# Side-chain swaps in a minibinder against an MmgE/PrpD family protein

The target was an MmgE/PrpD family protein from an Anaerolineae bacterium.

Target sequence: MPSFSIQEDYPSINAAANIFLGKLPGKHIETDIAGAASVAGLMLLRAAGVDLSSLEPGSTVLVDWVNDSGIELSNFMVQVAANTGLDPRTGWTEPVPADHQPQMSVLELTRALETPFLAACEEAASLPEWKPYIAALAAMKIVSAGATSKFLDPEIGKALAMTYVVAGSKTVPWPVLSGVSA

Starting binder: NIKLTEDEIYYLLIALKIALLWLTIELEIFKKKGGDEKVEEIYEKRIMKLKKLKKKIKKEIIKENKEK

Predicted structure:
Amino acid sequence: MPSFSIQEDYPSINAAANIFLGKLPGKHIETDIAGAASVAGLMLLRAAGVDLSSLEPGSTVLVDWVNDSGIELSNFMVQVAANTGLDPRTGWTEPVPADHQPQMSVLELTRALETPFLAACEEAASLPEWKPYIAALAAMKIVSAGATSKFLDPEIGKALAMTYVVAGSKTVPWPVLSGVSA
Amino acid sequence: NIKLTEDEIYYLLIALKIALLWLTIELEIFKKKGGDEKVEEIYEKRIMKLKKLKKKIKKEIIKENKEK
Repeated sequence: MPSFSIQEDYPSINAAANIFLGKLPGKHIETDIAGAASVAGLMLLRAAGVDLSSLEPGSTVLVDWVNDSGIELSNFMVQVAANTGLDPRTGWTEPVPADHQPQMSVLELTRALETPFLAACEEAASLPEWKPYIAALAAMKIVSAGATSKFLDPEIGKALAMTYVVAGSKTVPWPVLSGVSA
Repeated sequence: NIKLTEDEIYYLLIALKIALLWLTIELEIFKKKGGDEKVEEIYEKRIMKLKKLKKKIKKEIIKENKEK
């Protein structure tokens, strides 16, 4: 359960998401959806407070709190879909078709995108607890834009977003900082 | 007694489906990493309870539609 009011803070979360969208490569829509969603999952994992420094990047990590918080974040994504005219009933739990896979792994995506994401959050003066929602909203904005332009079937976009939020929340990332101690 | 609109029931069913997705994936990964009988049983019971609740809600929708 989030420690903040999504409804009251939505304009600020939305502003940060728009800044993050401007930092995405924009070359492959499936990769951008998966990337933003992977970062959302990673922000849940980091919020759990587990020491990741002793774990191998790319390995799977299971944290009970992440599962409960991830369900809430997923429900937020469903609400965003409904509020942007997408069908909220379908697509989320379907496998991503082979010809619509992202061009990068979860580990590669979080390595490439975490730093620009954190910069977007800093630019927007975002609260830490907003981070998973900022990234998830960015992913859903790409799904919605792809649907509106008929560039990507929204059923595929929703499946990408959901698949990669889950995967990102369970994948140990590369460290963001090196050689600097707190 | 709680009265729900059709839209509210619809969102409840989606929320249950998503919860089942997260729990099922977590259990599958946990089993592959060696597991633990006690932890697996807890997850399996939670999944079963959610599946039963989903079926109960679906049955009530079908029943109400037939009586209308």

All structures and binding outcomes here were computed, and none was measured.

## Y10W + W22L

The first candidate enlarged one aromatic residue and removed another in the binder's first helix. Neither had known partners, because the starting design, the initial baseline, could not be placed reliably on the target. With these swaps, recognition was predicted to deteriorate. Placement remained uncertain, leaving no contacts to explain why.

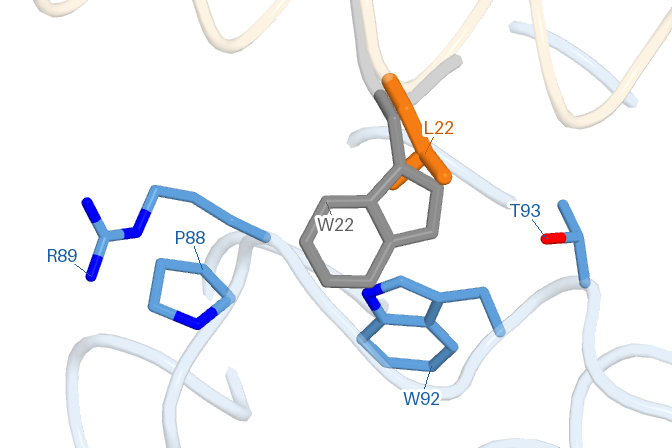
W22L near target P88, R89, W92 and T93, with the old binder overlaid on the new pose (old side chain gray, new orange, target blue). The close-ups each come from a single predicted structure, whose polar contacts are dashed; the text goes by what most predictions agree on, which may be fewer bonds.

## R46H

Binder R46, in the second helix, had no established partner either. As for its swap to histidine, the binder ended up with weaker predicted binding. No dependable pose emerged to suggest a cause.

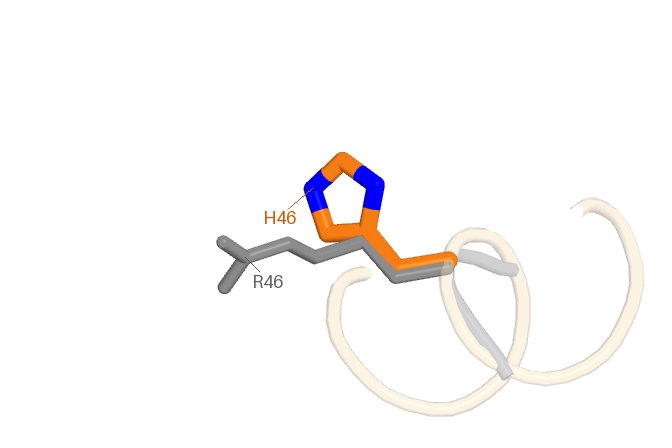
R46H, with the old binder overlaid on the new pose and no target residue close enough to draw.

## W22L + I25T

These swaps shrank two first-helix residues whose partners were unknown. The mutant showed diminished binding in the prediction. Its position on the target was again unresolved, and the starting design remained the baseline.

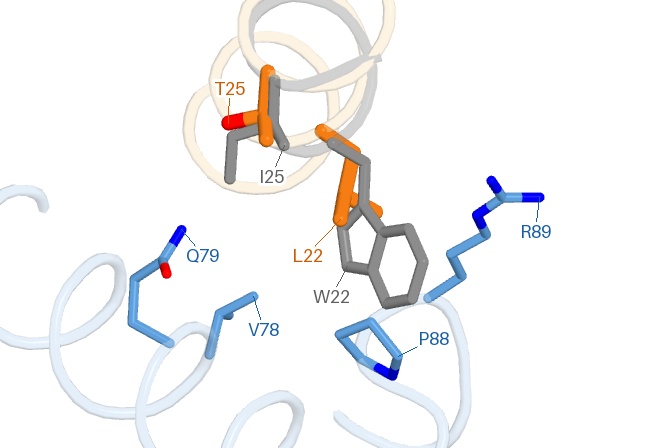
W22L + I25T near target V78, Q79, P88 and R89, with the old binder overlaid on the new pose.

## L23F

Binder L23, also without known contacts, became an aromatic residue. Carrying L23F, the binder was expected to attach about as firmly as before. It still lacked a credible pose, and the swap was dropped.

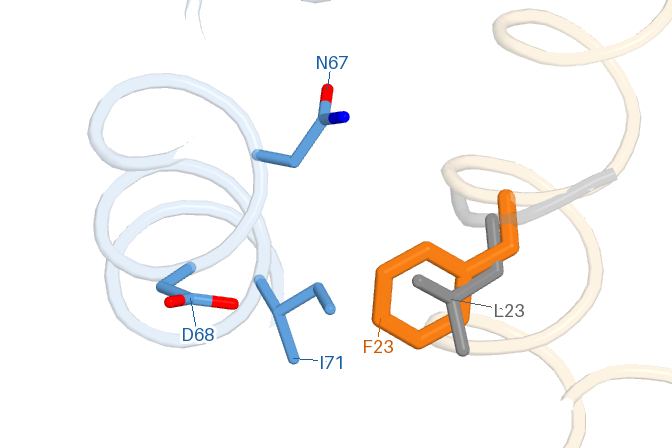
L23F with target N67, D68 and I71.

## A19Y + I29E

This candidate put a ring at binder position 19 and an acid at 29, neither previously assigned a partner. Against the baseline, the computed result was roughly equivalent. Y19 lay against target I71, and E29 touched and hydrogen-bonded to target T60. These contacts brought no clear advantage, and neither swap was kept.

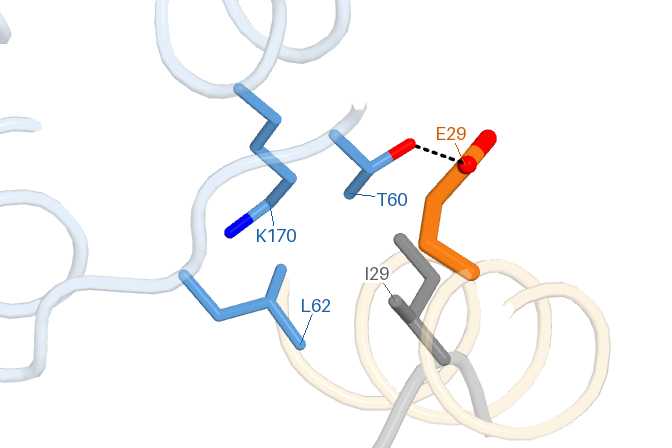
I29E with target T60, L62 and K170.

## E26D

Binder E26, whose partners were unknown, lost one methylene but kept its charge. Bearing this swap, the binder was predicted to bind more strongly, and it became the baseline.

D26 formed a hydrogen bond with target N67 and a salt bridge with target K170, and the first helix now had a defined seat. The shorter, less flexible side chain probably held its carboxylate where it could serve both partners.

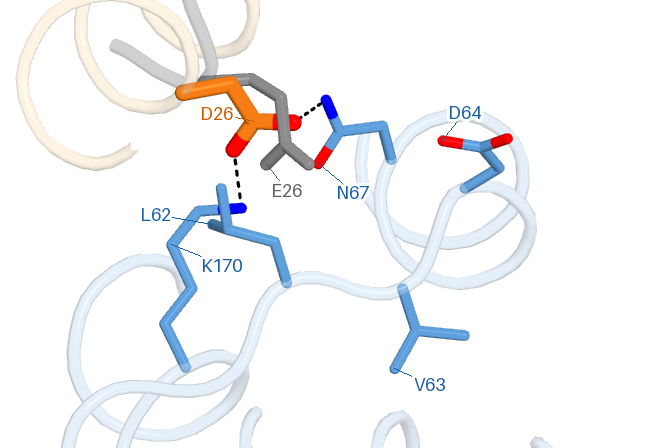
E26D with target L62, V63, D64, N67 and K170.

## I18V + L21V

Binder I18 rested on target S74 and M162, and binder L21 on target T93 and M162. When both became valine, predicted recognition deteriorated sharply. The reliable pose was lost. Valine may have been too short to cover the surface around target M162, though the two swaps could not be judged separately.

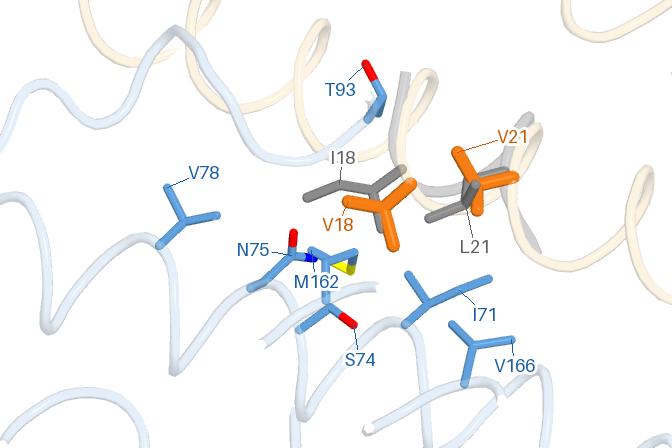
I18V + L21V with target I71, S74, N75, V78, T93, M162 and V166.

## W22F

Binder W22 nestled among target V66, N67, G70, I71, V165, V166, S169 and K170, and hydrogen-bonded to target S74. With phenylalanine there, the binder ended up binding far worse in the model and could no longer be placed with confidence. Phenylalanine is smaller and lacks the indole NH, so it probably sacrificed both fit and a polar anchor.

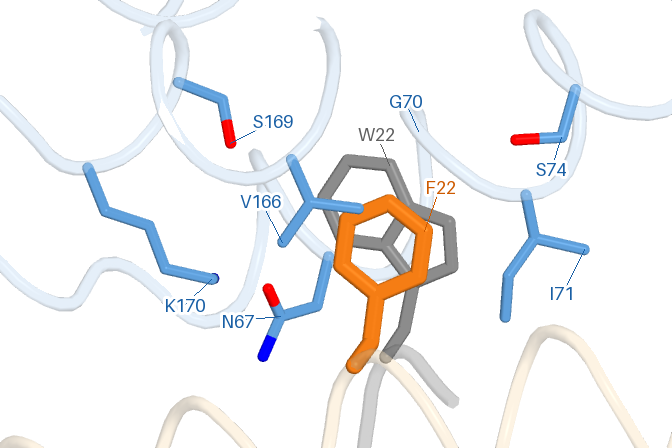
W22F with target N67, G70, I71, S74, V166, S169 and K170.

## A19Y + I25T

Binder A19 only grazed target I71, while binder I25 sat against target V166 and K170. The double mutant had enhanced predicted binding and became the baseline.

Y19 now packed against target I71, and T25 kept the isoleucine's partners. Nearby, binder L21 traded target M162 for V166, binder D26 reached target L62, binder I29 reached target K170, and binder W22 left target V66. The ring plausibly covered hydrophobic surface beyond alanine's reach, while threonine may have suited a spot beside a charged lysine. Neither swap was tested alone.

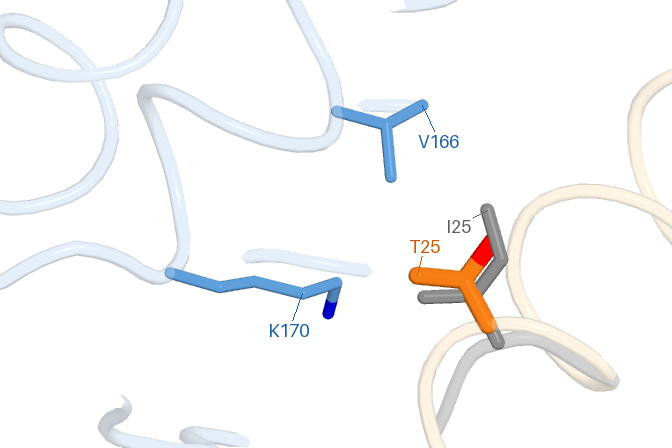
I25T with target V166 and K170.

## L21M + D26N

Binder L21 touched target T93 and V166, while binder D26 engaged target L62, N67 and K170. Carrying methionine and asparagine instead, the binder was expected to attach less firmly, so the baseline stood.

M21 kept target T93 but exchanged V166 for M162. N26 retained all its partners, yet its salt bridge to target K170 became a neutral hydrogen bond. Losing the charge pair was a likely cost, although the methionine may have contributed.

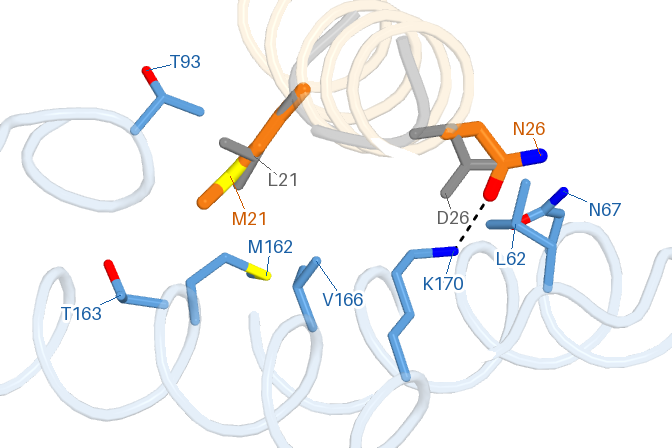
L21M + D26N with target L62, N67, T93, M162, T163, V166 and K170.

## Y10W + L23V

Binder Y10 leaned on target R89, and binder L23 had no lasting contact. Compared with the baseline, this candidate was computed to bind better, and both swaps were carried forward.

W10 stayed on target R89, and V23 just brushed target N67. A broader ring can cover more of an arginine side chain, but the nearly unchanged contacts did not establish which swap helped.

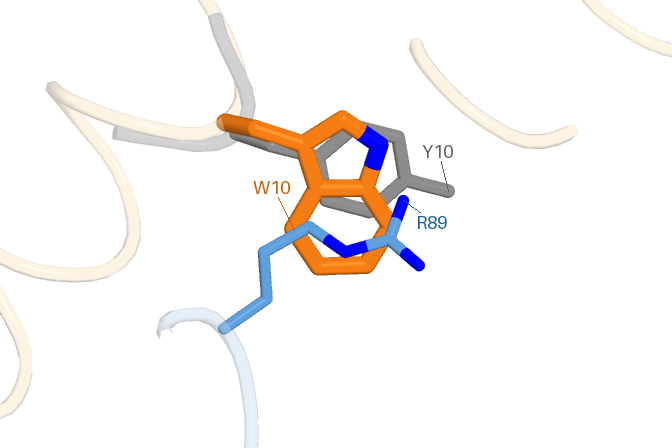
Y10W with target R89.

## V23H + K33L

Binder V23 lightly touched target N67, and binder K33 hydrogen-bonded to the backbone of target T60. Bearing both swaps, the binder was predicted to bind much less strongly, and neither was retained.

H23 found no steady partner, and L33 scarcely reached target T60. Binder Y11 picked up target V78, but binder L21 lost target V166 and binder D26 lost target L62. Leucine's side chain cannot donate a hydrogen bond, so this end of the interface may have come untethered, though an effect of histidine could not be excluded.

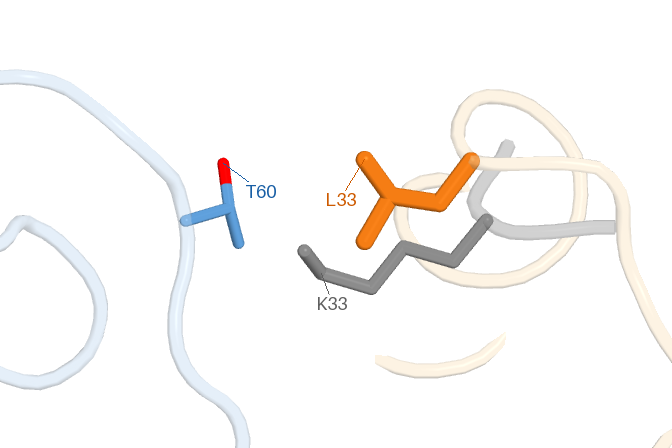
K33L with target T60.

## I14V + A15M

Binder I14 contacted target V78 and R89, whereas neighboring A15 had no consistent partner. Once these swaps were made, modelled recognition improved, giving a new baseline.

V14 kept target R89 but gave up V78, and M15 reached target N75. Binder Y11 gained a hydrogen bond to target N75, while binder I18 lost target S74 and gained W92. Shrinking one residue while lengthening the next perhaps let the helix settle more closely.

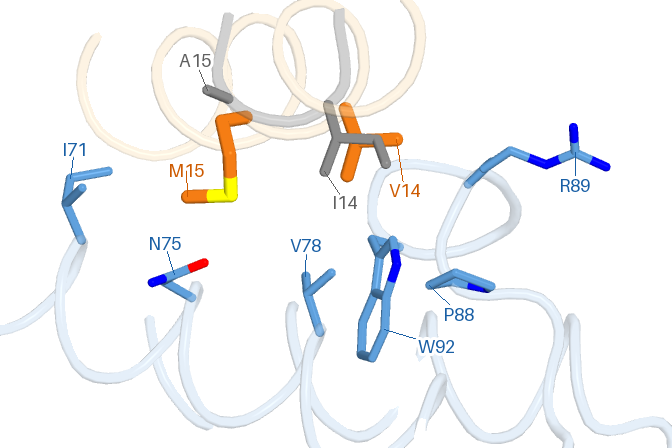
I14V + A15M with target I71, N75, V78, P88, R89 and W92.

## W22F on the I14V + A15M baseline

Binder W22 still filled the site between target G70 and V166 and hydrogen-bonded to target S74. As for phenylalanine in this setting, the binder ended up with poorer predicted binding, and tryptophan stayed.

This time a pose survived, but F22 touched only target N67, G70 and V166, without the hydrogen bond. Binder M15 and I18 made contact with target S74, and binder D26 lay near the like-charged target D64. The intervening swaps may have cushioned the loss of the indole.

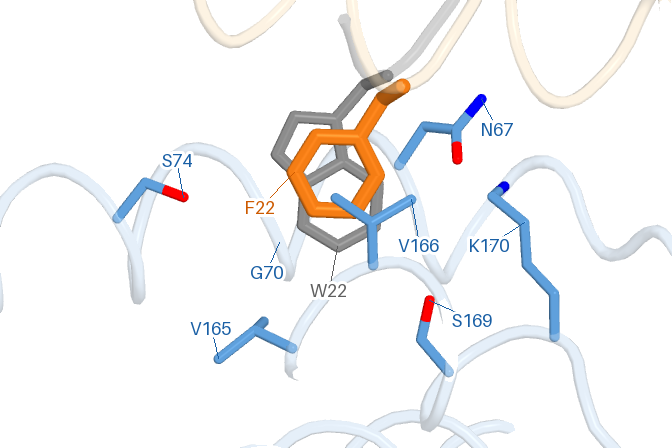
W22F with target N67, G70, S74, V165, V166, S169 and K170.

## W22F + V39L

This candidate replaced the same enclosed tryptophan along with binder V39, a second-helix residue with no persistent target contact. The mutant's computed binding was diminished, and the baseline held.

F22 again reached only target N67, G70 and V166, while binder M15 and I18 touched target S74. L39 did not engage the target. Since W22F alone had also fared worse, it was the likelier cause.

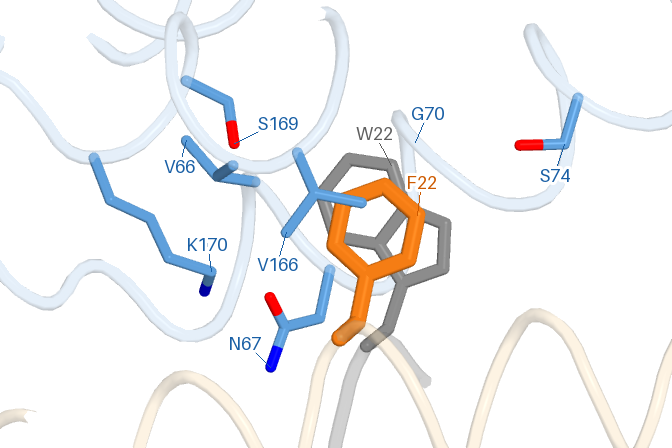
W22F with target V66, N67, G70, S74, V166, S169 and K170.

## The resulting design

The best design combined Y10W + I14V + A15M + A19Y + L23V + I25T + E26D. It had a confidently modelled interface and far better predicted binding than the start.

Final binder: NIKLTEDEIWYLLVMLKIYLLWVTTDLEIFKKKGGDEKVEEIYEKRIMKLKKLKKKIKKEIIKENKEK

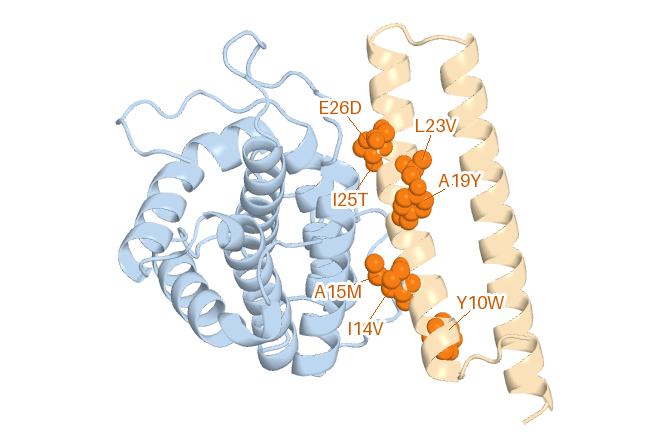
The whole final complex, with the target pale blue, the binder pale orange and side chains that differ from the start as orange spheres.

## What this target wants

The predictions favored an interface carried by the binder's first helix. At its center were W22, filling a site between target helices and hydrogen-bonding to target S74, and D26, a short acid engaging target N67 and K170.

Around them, the predictions favored full-sized hydrophobic residues at binder positions 18 and 21, facing target W92, M162, T93 and V166, with tyrosine at 19 over target I71 and threonine at 25. At one end, binder W10 and V14 covered target R89, while binder Y11 and M15 met target N75. At the other, binder I29 and F30 covered target L62, and binder K33 donated a hydrogen bond to the backbone of target T60. Apart from positions 22 and 26, these preferences rested on paired swaps or modelled contacts alone.

The clearest thing to avoid was a smaller ring at binder position 22. The predictions also disfavored shortening 18 and 21 together, and the combinations that neutralized 26 or removed the donor at 33.